# Fitting a minibinder to a surface of charges and rings

How do you cover a protein surface where arginines and lysines sit among aromatic rings and exposed backbone? Charged and polar groups give up water reluctantly, while rings offer flat faces for packing, and a binder has to accommodate both in a small space. Our target, an MmcQ/YjbR family DNA-binding protein from an unclassified Sphingomonas, spreads this mixture across its strands and loops.

Target sequence: MVDPMSHAAAAALPETAERLSHGSPGFHIVKGRFFAYFWDNHHADGEIAVLVKTSGTAEQAMLIEADPDCYFKPAYLGPSGWVAMRVNGADTDWDRVEDRIAVSWEMIAPSRLLEIGGR

Starting minibinder, 83 residues: PSLEEKIKEAVKELEAIINDPNVEERQKFHAKYTKGVLQAEYYKEELEEPKIGLEYLIKNEVPEKFKPVFEFALKVVKERIAQ

None of these binders has been made or tested, and their structures and binding effects are all computed.

Each mutant is built from the best design so far and compared with it. Target residues are always labelled as such, and all others belong to the binder, which meets the target with its second helix, its third helix and the loop between them.

## Tyr43Ser and Ile52Glu

Bearing Tyr43Ser and Ile52Glu, the binder is predicted to bind far less strongly. In the starting design, loop residue Tyr43 lies against target Lys31 and Gly32 and hydrogen-bonds to that lysine's backbone, while Ile52 in helix 3 rests on target Pro79. The mutant has no reliable bound structure, so the cause could be the lost ring, the charge replacing a nonpolar contact, or both.

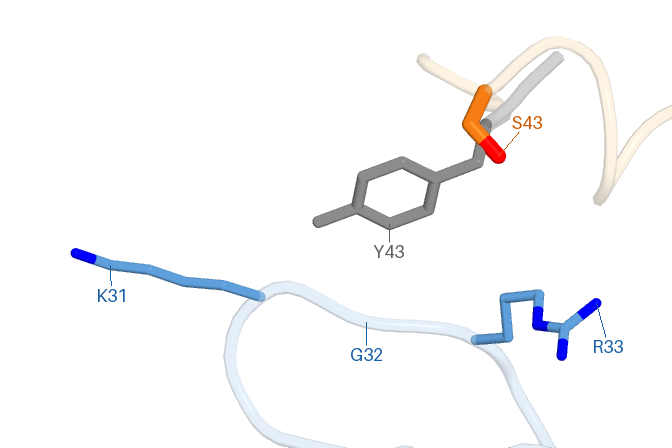
Tyr43Ser laid onto the earlier pose, with the old side chain gray, the new one orange, and target Lys31, Gly32 and Arg33 blue. The close-ups each come from a single predicted structure, whose polar contacts are dashed; the description keeps to bonds found in a majority of the models.

## Tyr43Phe and Glu45Ile

Should the binder carry Tyr43Phe and Glu45Ile, its predicted affinity holds roughly steady. Phe43 loses the hydrogen bond but still touches target Lys31, and Ile45 in helix 3 leans on target Arg33 as the glutamate does. The tyrosine hydroxyl appears dispensable, but with nothing gained, the starting design stays.

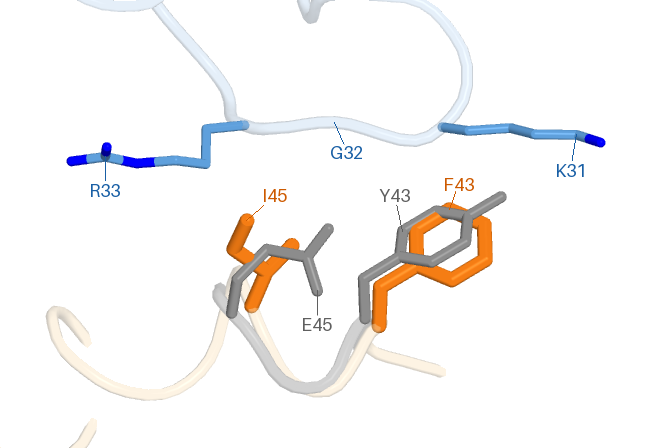
Tyr43Phe and Glu45Ile near target Lys31, Gly32 and Arg33, with the old binder laid onto the new pose.

## Phe29His and Glu46Asp

Phe29His with Glu46Asp is predicted to enhance affinity. In helix 2, Phe29 sits against target His42 and His43. His29 instead contacts target His43 and Ala44, hydrogen-bonds to the former's backbone, and makes a backbone hydrogen bond with target Tyr76.

In helix 3, the shorter Asp46 adds a salt bridge to the existing contact with target Arg33 and hydrogen-bonds to the backbone of target Phe34. Ile52 also reaches target Ser80. Better polar pairing plausibly explains the gain, and both substitutions are carried forward.

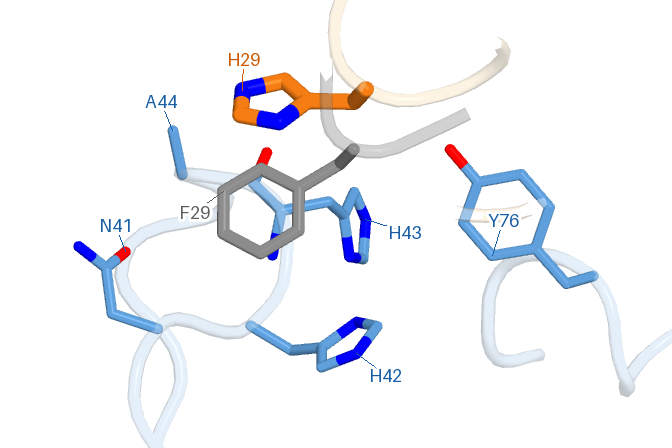
Phe29His beside target His42, His43, Ala44 and Tyr76.

## Tyr42Glu and Glu49Lys

The bottom line on Tyr42Glu with Glu49Lys is much poorer predicted binding. Tyr42, in the loop, hydrogen-bonds to target His22. Glu49, in helix 3, forms a salt bridge with target Lys53, hydrogen-bonds to target Trp82 and nestles against that ring and target Ser80. The mutant cannot be placed with confidence, and a lysine facing another lysine is one likely reason.

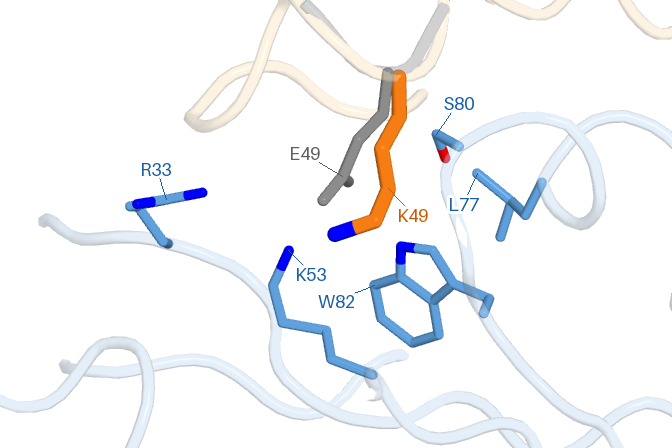
Glu49Lys overlaid on the earlier pose, among target Arg33, Lys53, Ser80 and Trp82.

## Glu25Ile and Pro50Lys

With Glu25Ile and Pro50Lys, the modelled interface is likely better than that of the best design so far. Position 25 in helix 2 makes no lasting target contact before or after. Neither does Pro50, but Lys50 hydrogen-bonds to target His22, while Tyr42 gains a hydrogen bond to target Ser21 and contact with target Phe34. Replacing proline, which constrains the backbone, may also help helix 3 settle. Both substitutions are kept, their separate effects unknown.

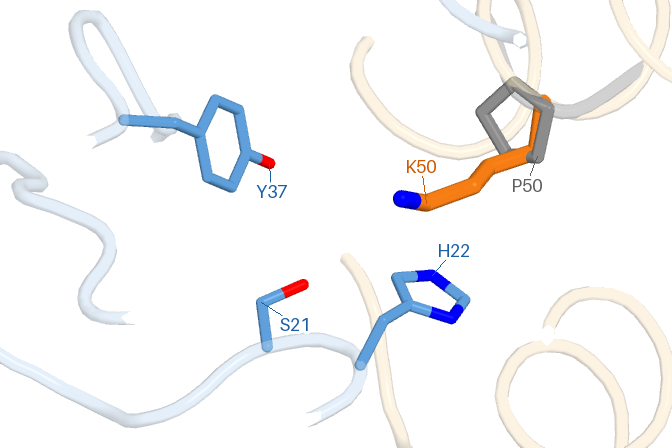
Pro50Lys with target Ser21, His22 and Tyr37.

## Tyr42Pro and Glu49Asp

Carrying Tyr42Pro and Glu49Asp, the binder is expected to bind less strongly. Pro42 gives up the tyrosine's contacts, and the losses spread: Val37 leaves target His22, and Glu41 and Tyr43 lose hydrogen bonds to target Arg19 and Lys31, respectively. Asp49 keeps its bonds to target Lys53 and Trp82 but lacks the salt bridge that Glu49 now makes with target Arg33. A distorted loop and a shorter reach may both contribute.

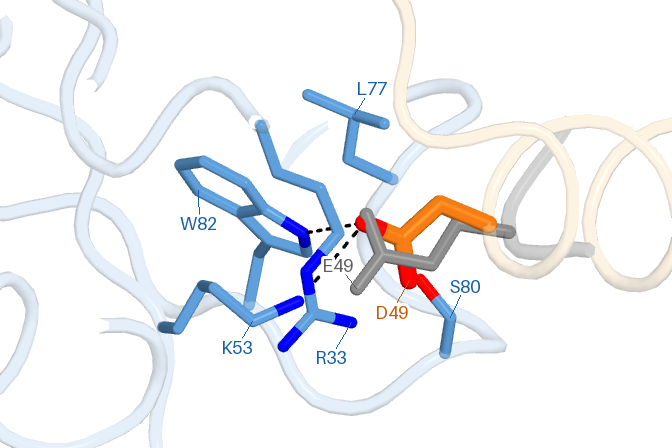
Glu49Asp among target Arg33, Lys53, Ser80 and Trp82.

## Glu45Lys and Glu49His

If the binder takes on Glu45Lys and Glu49His, its computed affinity falls sharply. No dependable complex emerges. Lys45 would bring a positive charge next to target Arg33, and His49 would remove the acid that pairs with target Arg33 and Lys53, so both seem ill suited to this basic patch.

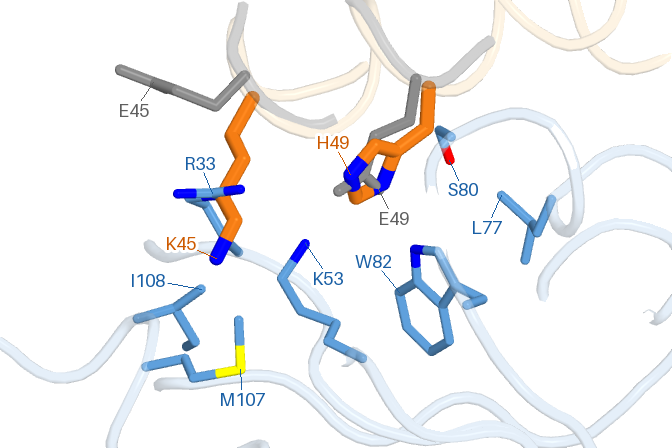
Glu49His and Glu45Lys superimposed on the earlier pose, near target Arg33, Lys53 and Trp82.

## Glu49Ile and Ile52Val

Glu49Ile with Ile52Val is predicted to reduce affinity greatly. Ile49 still touches target Ser80 and Trp82, but a hydrocarbon cannot supply the glutamate's salt bridges or hydrogen bond. Val52 keeps target Pro79 and loses target Ser80, and Val37 parts from target His22. Filling the space at position 49 appears insufficient, though the valine may share the blame.

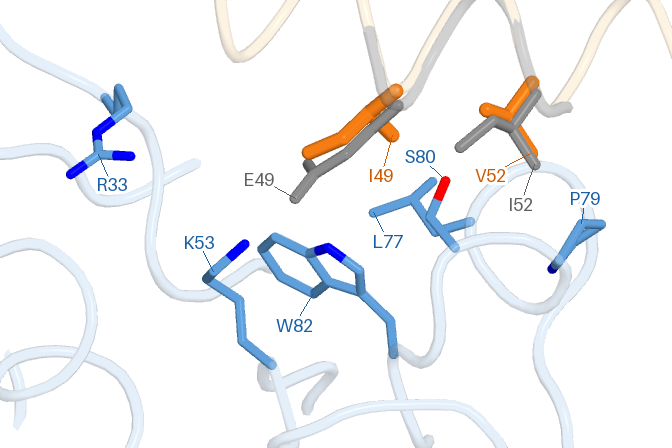
Glu49Ile and Ile52Val with target Lys53, Pro79, Ser80 and Trp82.

## His30Val and Glu49Trp

For His30Val with Glu49Trp, the prediction is far poorer binding. His30 in helix 2 both presses against and hydrogen-bonds to target Tyr76, and valine has no polar side chain to offer. Tryptophan, meanwhile, puts a bulky neutral ring in place of the acid. Either could explain why the mutant finds no convincing placement.

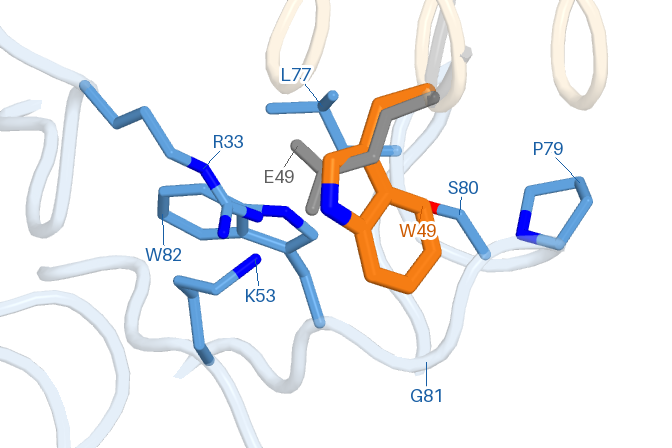
Glu49Trp laid onto the earlier pose, near target Arg33, Lys53, Ser80 and Trp82.

## His29Leu and Asp46Tyr

With His29Leu and Asp46Tyr, the computed interface is likely far worse. Leucine removes a polar ring beside target His43 and Ala44, and tyrosine replaces the small acid that engages target Arg33 and the backbone of target Phe34. Lost pairing and crowding are reasonable guesses, but the mutant's position is too uncertain to tell.

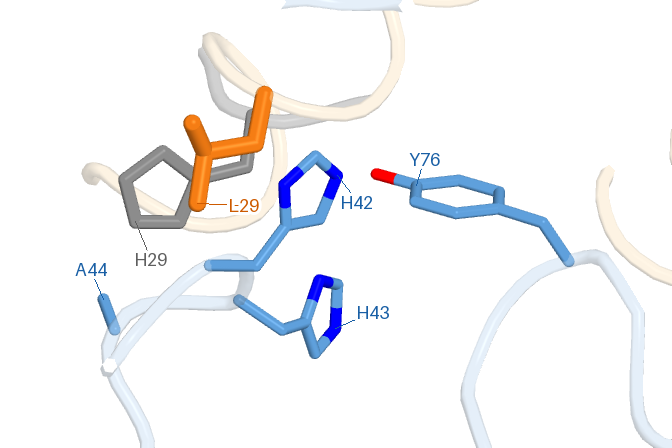
His29Leu beside target His42, His43, Ala44 and Tyr76.

## Glu41Asp and Leu57Ala

Bearing Glu41Asp and Leu57Ala, the binder is modelled as binding much less strongly. Loop residue 41 keeps its backbone hydrogen bond with target Arg19, and residue 57 in helix 3 still touches target Tyr76. However, His29 and His30 lose their backbone hydrogen bonds with that tyrosine, and Ile52 slips off target Ser80. Leucine's bulk may help hold the tyrosine against helix 2, although Asp41 cannot be cleared.

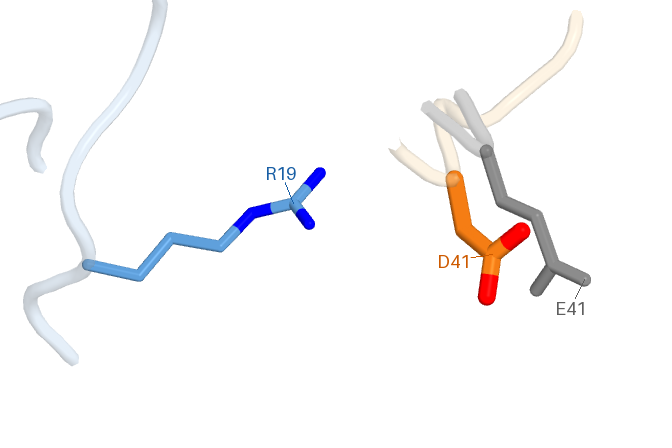
Glu41Asp next to target Arg19.

## His29Tyr and Val37Gln

Should the binder carry His29Tyr and Val37Gln, its affinity is expected to fall. Tyr29 stays against target His43 and Ala44 but loses the backbone hydrogen bond with target Tyr76, perhaps because the larger ring shifts helix 2. Further along that helix, Gln37 retains the contact with target His22, though its amide may be costlier to bury than valine.

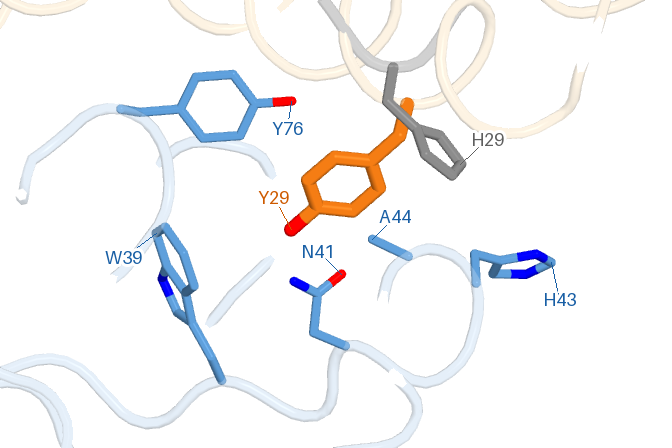
His29Tyr with target Trp39, His43, Ala44 and Tyr76.

## Gly53Ala and Tyr56Val

Compared with the best design so far, Gly53Ala with Tyr56Val is predicted to enhance affinity. Both lie in helix 3. Gly53 only grazes target Tyr76 and Pro79, whereas alanine settles against the tyrosine, and Val56 maintains the contact with target Pro79.

Closer packing and alanine's greater preference for helices may outweigh what is lost, namely Tyr42's hydrogen bond to target His22 and Ile52's contact with target Ser80. The substitutions go forward together.

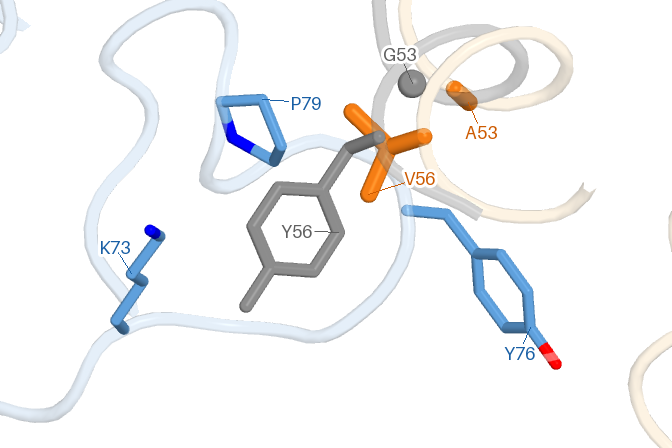
Tyr56Val and Gly53Ala near target Lys73, Tyr76 and Pro79.

## Val37Ile and Asp46Glu

The upshot of Val37Ile with Asp46Glu is essentially unaffected predicted binding. Ile37 merely brushes target His22, while Glu46 keeps the aspartate's contacts with target Arg33 and Phe34, suggesting that either acid can serve by this stage. Nearby contacts reshuffle, with Tyr42 trading target Ser21 for target His22, for example. Neither substitution is adopted.

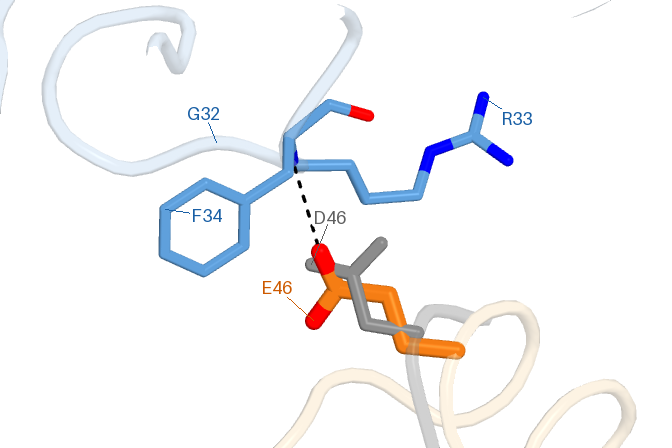
Asp46Glu beside target Gly32, Arg33 and Phe34.

## Val37Thr and Glu49Trp

With Val37Thr and Glu49Trp, the modelled interface is likely much worse, and no trustworthy bound arrangement appears. Threonine roughly preserves valine's shape beside target His22, so suspicion falls mainly on tryptophan, which cannot form a salt bridge with target Lys53.

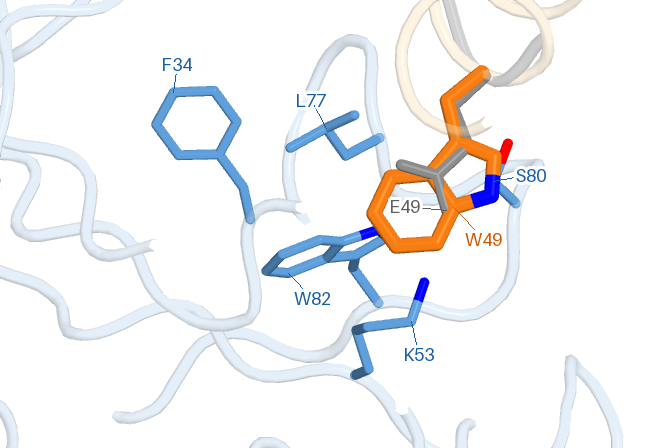
Glu49Trp overlaid on the earlier pose, with target Phe34, Lys53, Ser80 and Trp82.

## Lys50Ser and Ile52Thr

Carrying Lys50Ser and Ile52Thr, the binder is predicted to bind less strongly. Ser50 loses the hydrogen bond to target His22, presumably for lack of reach, and Thr52 only skims target Pro79. His30's backbone hydrogen bond with target Tyr76 and Glu49's packing against target Trp82 also go. Renewed bonds from Tyr42 to target His22 and from Asp46 to target Arg33 apparently fail to compensate.

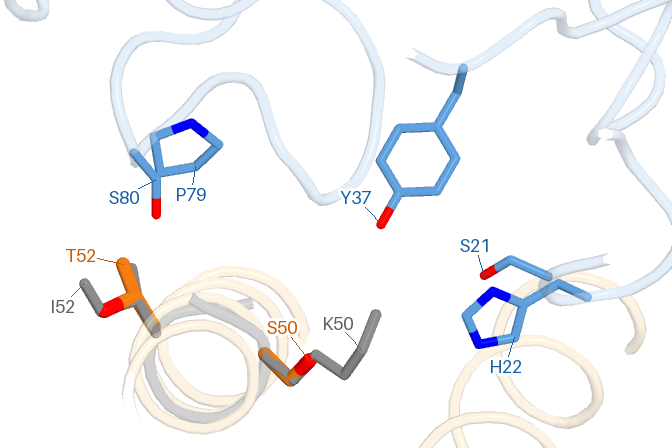
Ile52Thr and Lys50Ser with target Ser21, His22, Pro79 and Ser80.

## Ile25Met and Tyr42Trp

If the binder takes on Ile25Met and Tyr42Trp, its computed affinity falls. Position 25 still has no persistent target contact. Trp42 lies against target His22 and Phe34 but lacks tyrosine's hydrogen bond to target Ser21, and Val37 loses target His22. The larger ring may be gaining contact at its neighbour's expense.

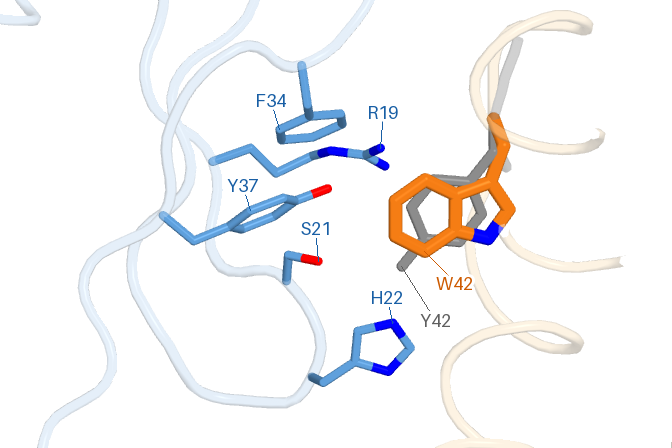
Tyr42Trp among target Arg19, Ser21, His22 and Phe34.

## Glu45Met and Ala53Tyr

Glu45Met with Ala53Tyr is predicted to reduce affinity severely. Glu45 by now has a salt bridge with target Arg33, which methionine cannot make, and tyrosine probably overfills the space where Ala53 meets target Tyr76. The earlier tolerance of Ile45 points toward crowding at position 53, but there is no reliable structure to check.

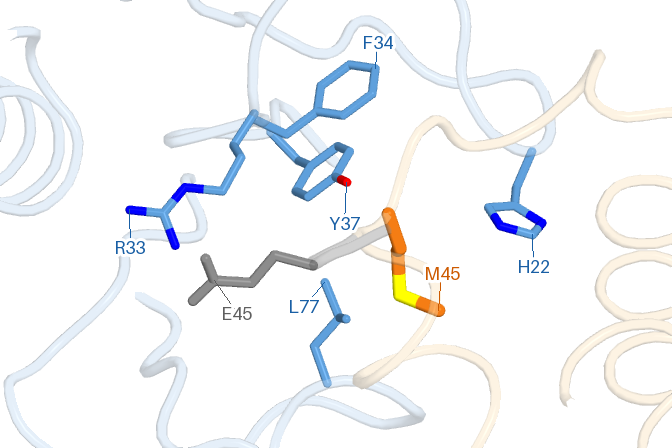
Glu45Met superimposed on the earlier pose, near target His22, Arg33 and Phe34.

## Tyr42Arg and Glu45Ser

The bottom line on Tyr42Arg with Glu45Ser is far poorer predicted binding. The pair removes the ring beside target Phe34 and the acid facing target Arg33, making the binder more positive against an already basic surface. Repulsion is plausible, though the mutant's placement is unresolved.

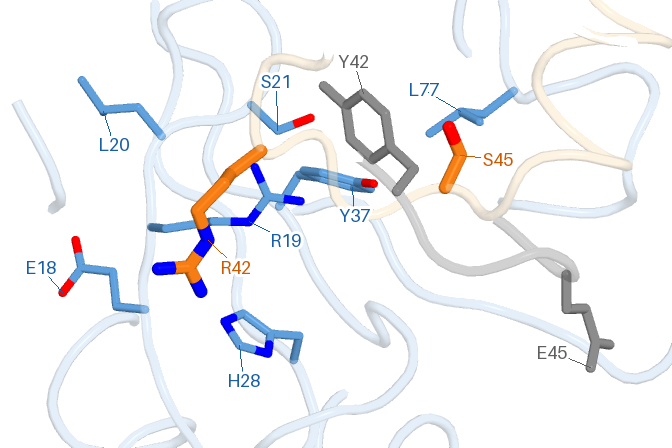
Tyr42Arg and Glu45Ser laid onto the earlier pose, near target Arg19, Ser21 and Tyr37.

## What this target wants from a binder

The best design overall combines Glu25Ile, Phe29His, Glu46Asp, Pro50Lys, Gly53Ala and Tyr56Val. It is predicted to bind far better than the start, with a confidently modelled interface.

Final sequence: PSLEEKIKEAVKELEAIINDPNVEIRQKHHAKYTKGVLQAEYYKEDLEEKKIALEVLIKNEVPEKFKPVFEFALKVVKERIAQ

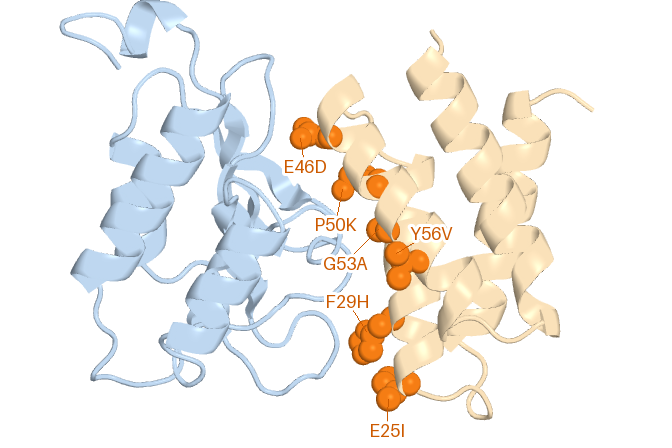
The final complex, with the target pale blue, the binder pale orange and the side chains that differ from the start as orange spheres.

Because the substitutions come in pairs, preferences at single positions are inferences. Most consistently, the predictions favor acids facing target Arg33 and Lys53. Every mutant that replaces Glu49 fares worse, with the aspartate mutant suffering least. Position 46 accepts either acid, and Glu45 adds a salt bridge, though isoleucine is tolerated there early on.

Around target Tyr76 and Pro79, they favor histidines at 29 and 30 for hydrogen bonding, along with well-fitted nonpolar side chains: Ile52, a small Ala53, Val56 and a full-sized Leu57. Near target Ser21, His22 and Phe34, they favor Tyr42's ring and hydroxyl and Lys50's long reach, supported by Tyr33 and Val37 against the histidine. Either tyrosine or phenylalanine serves at position 43.

The predictions argue against positive charges at 42, 45 or 49, bulky rings at 46, 49 or 53, proline at 42, and polar side chains at 52.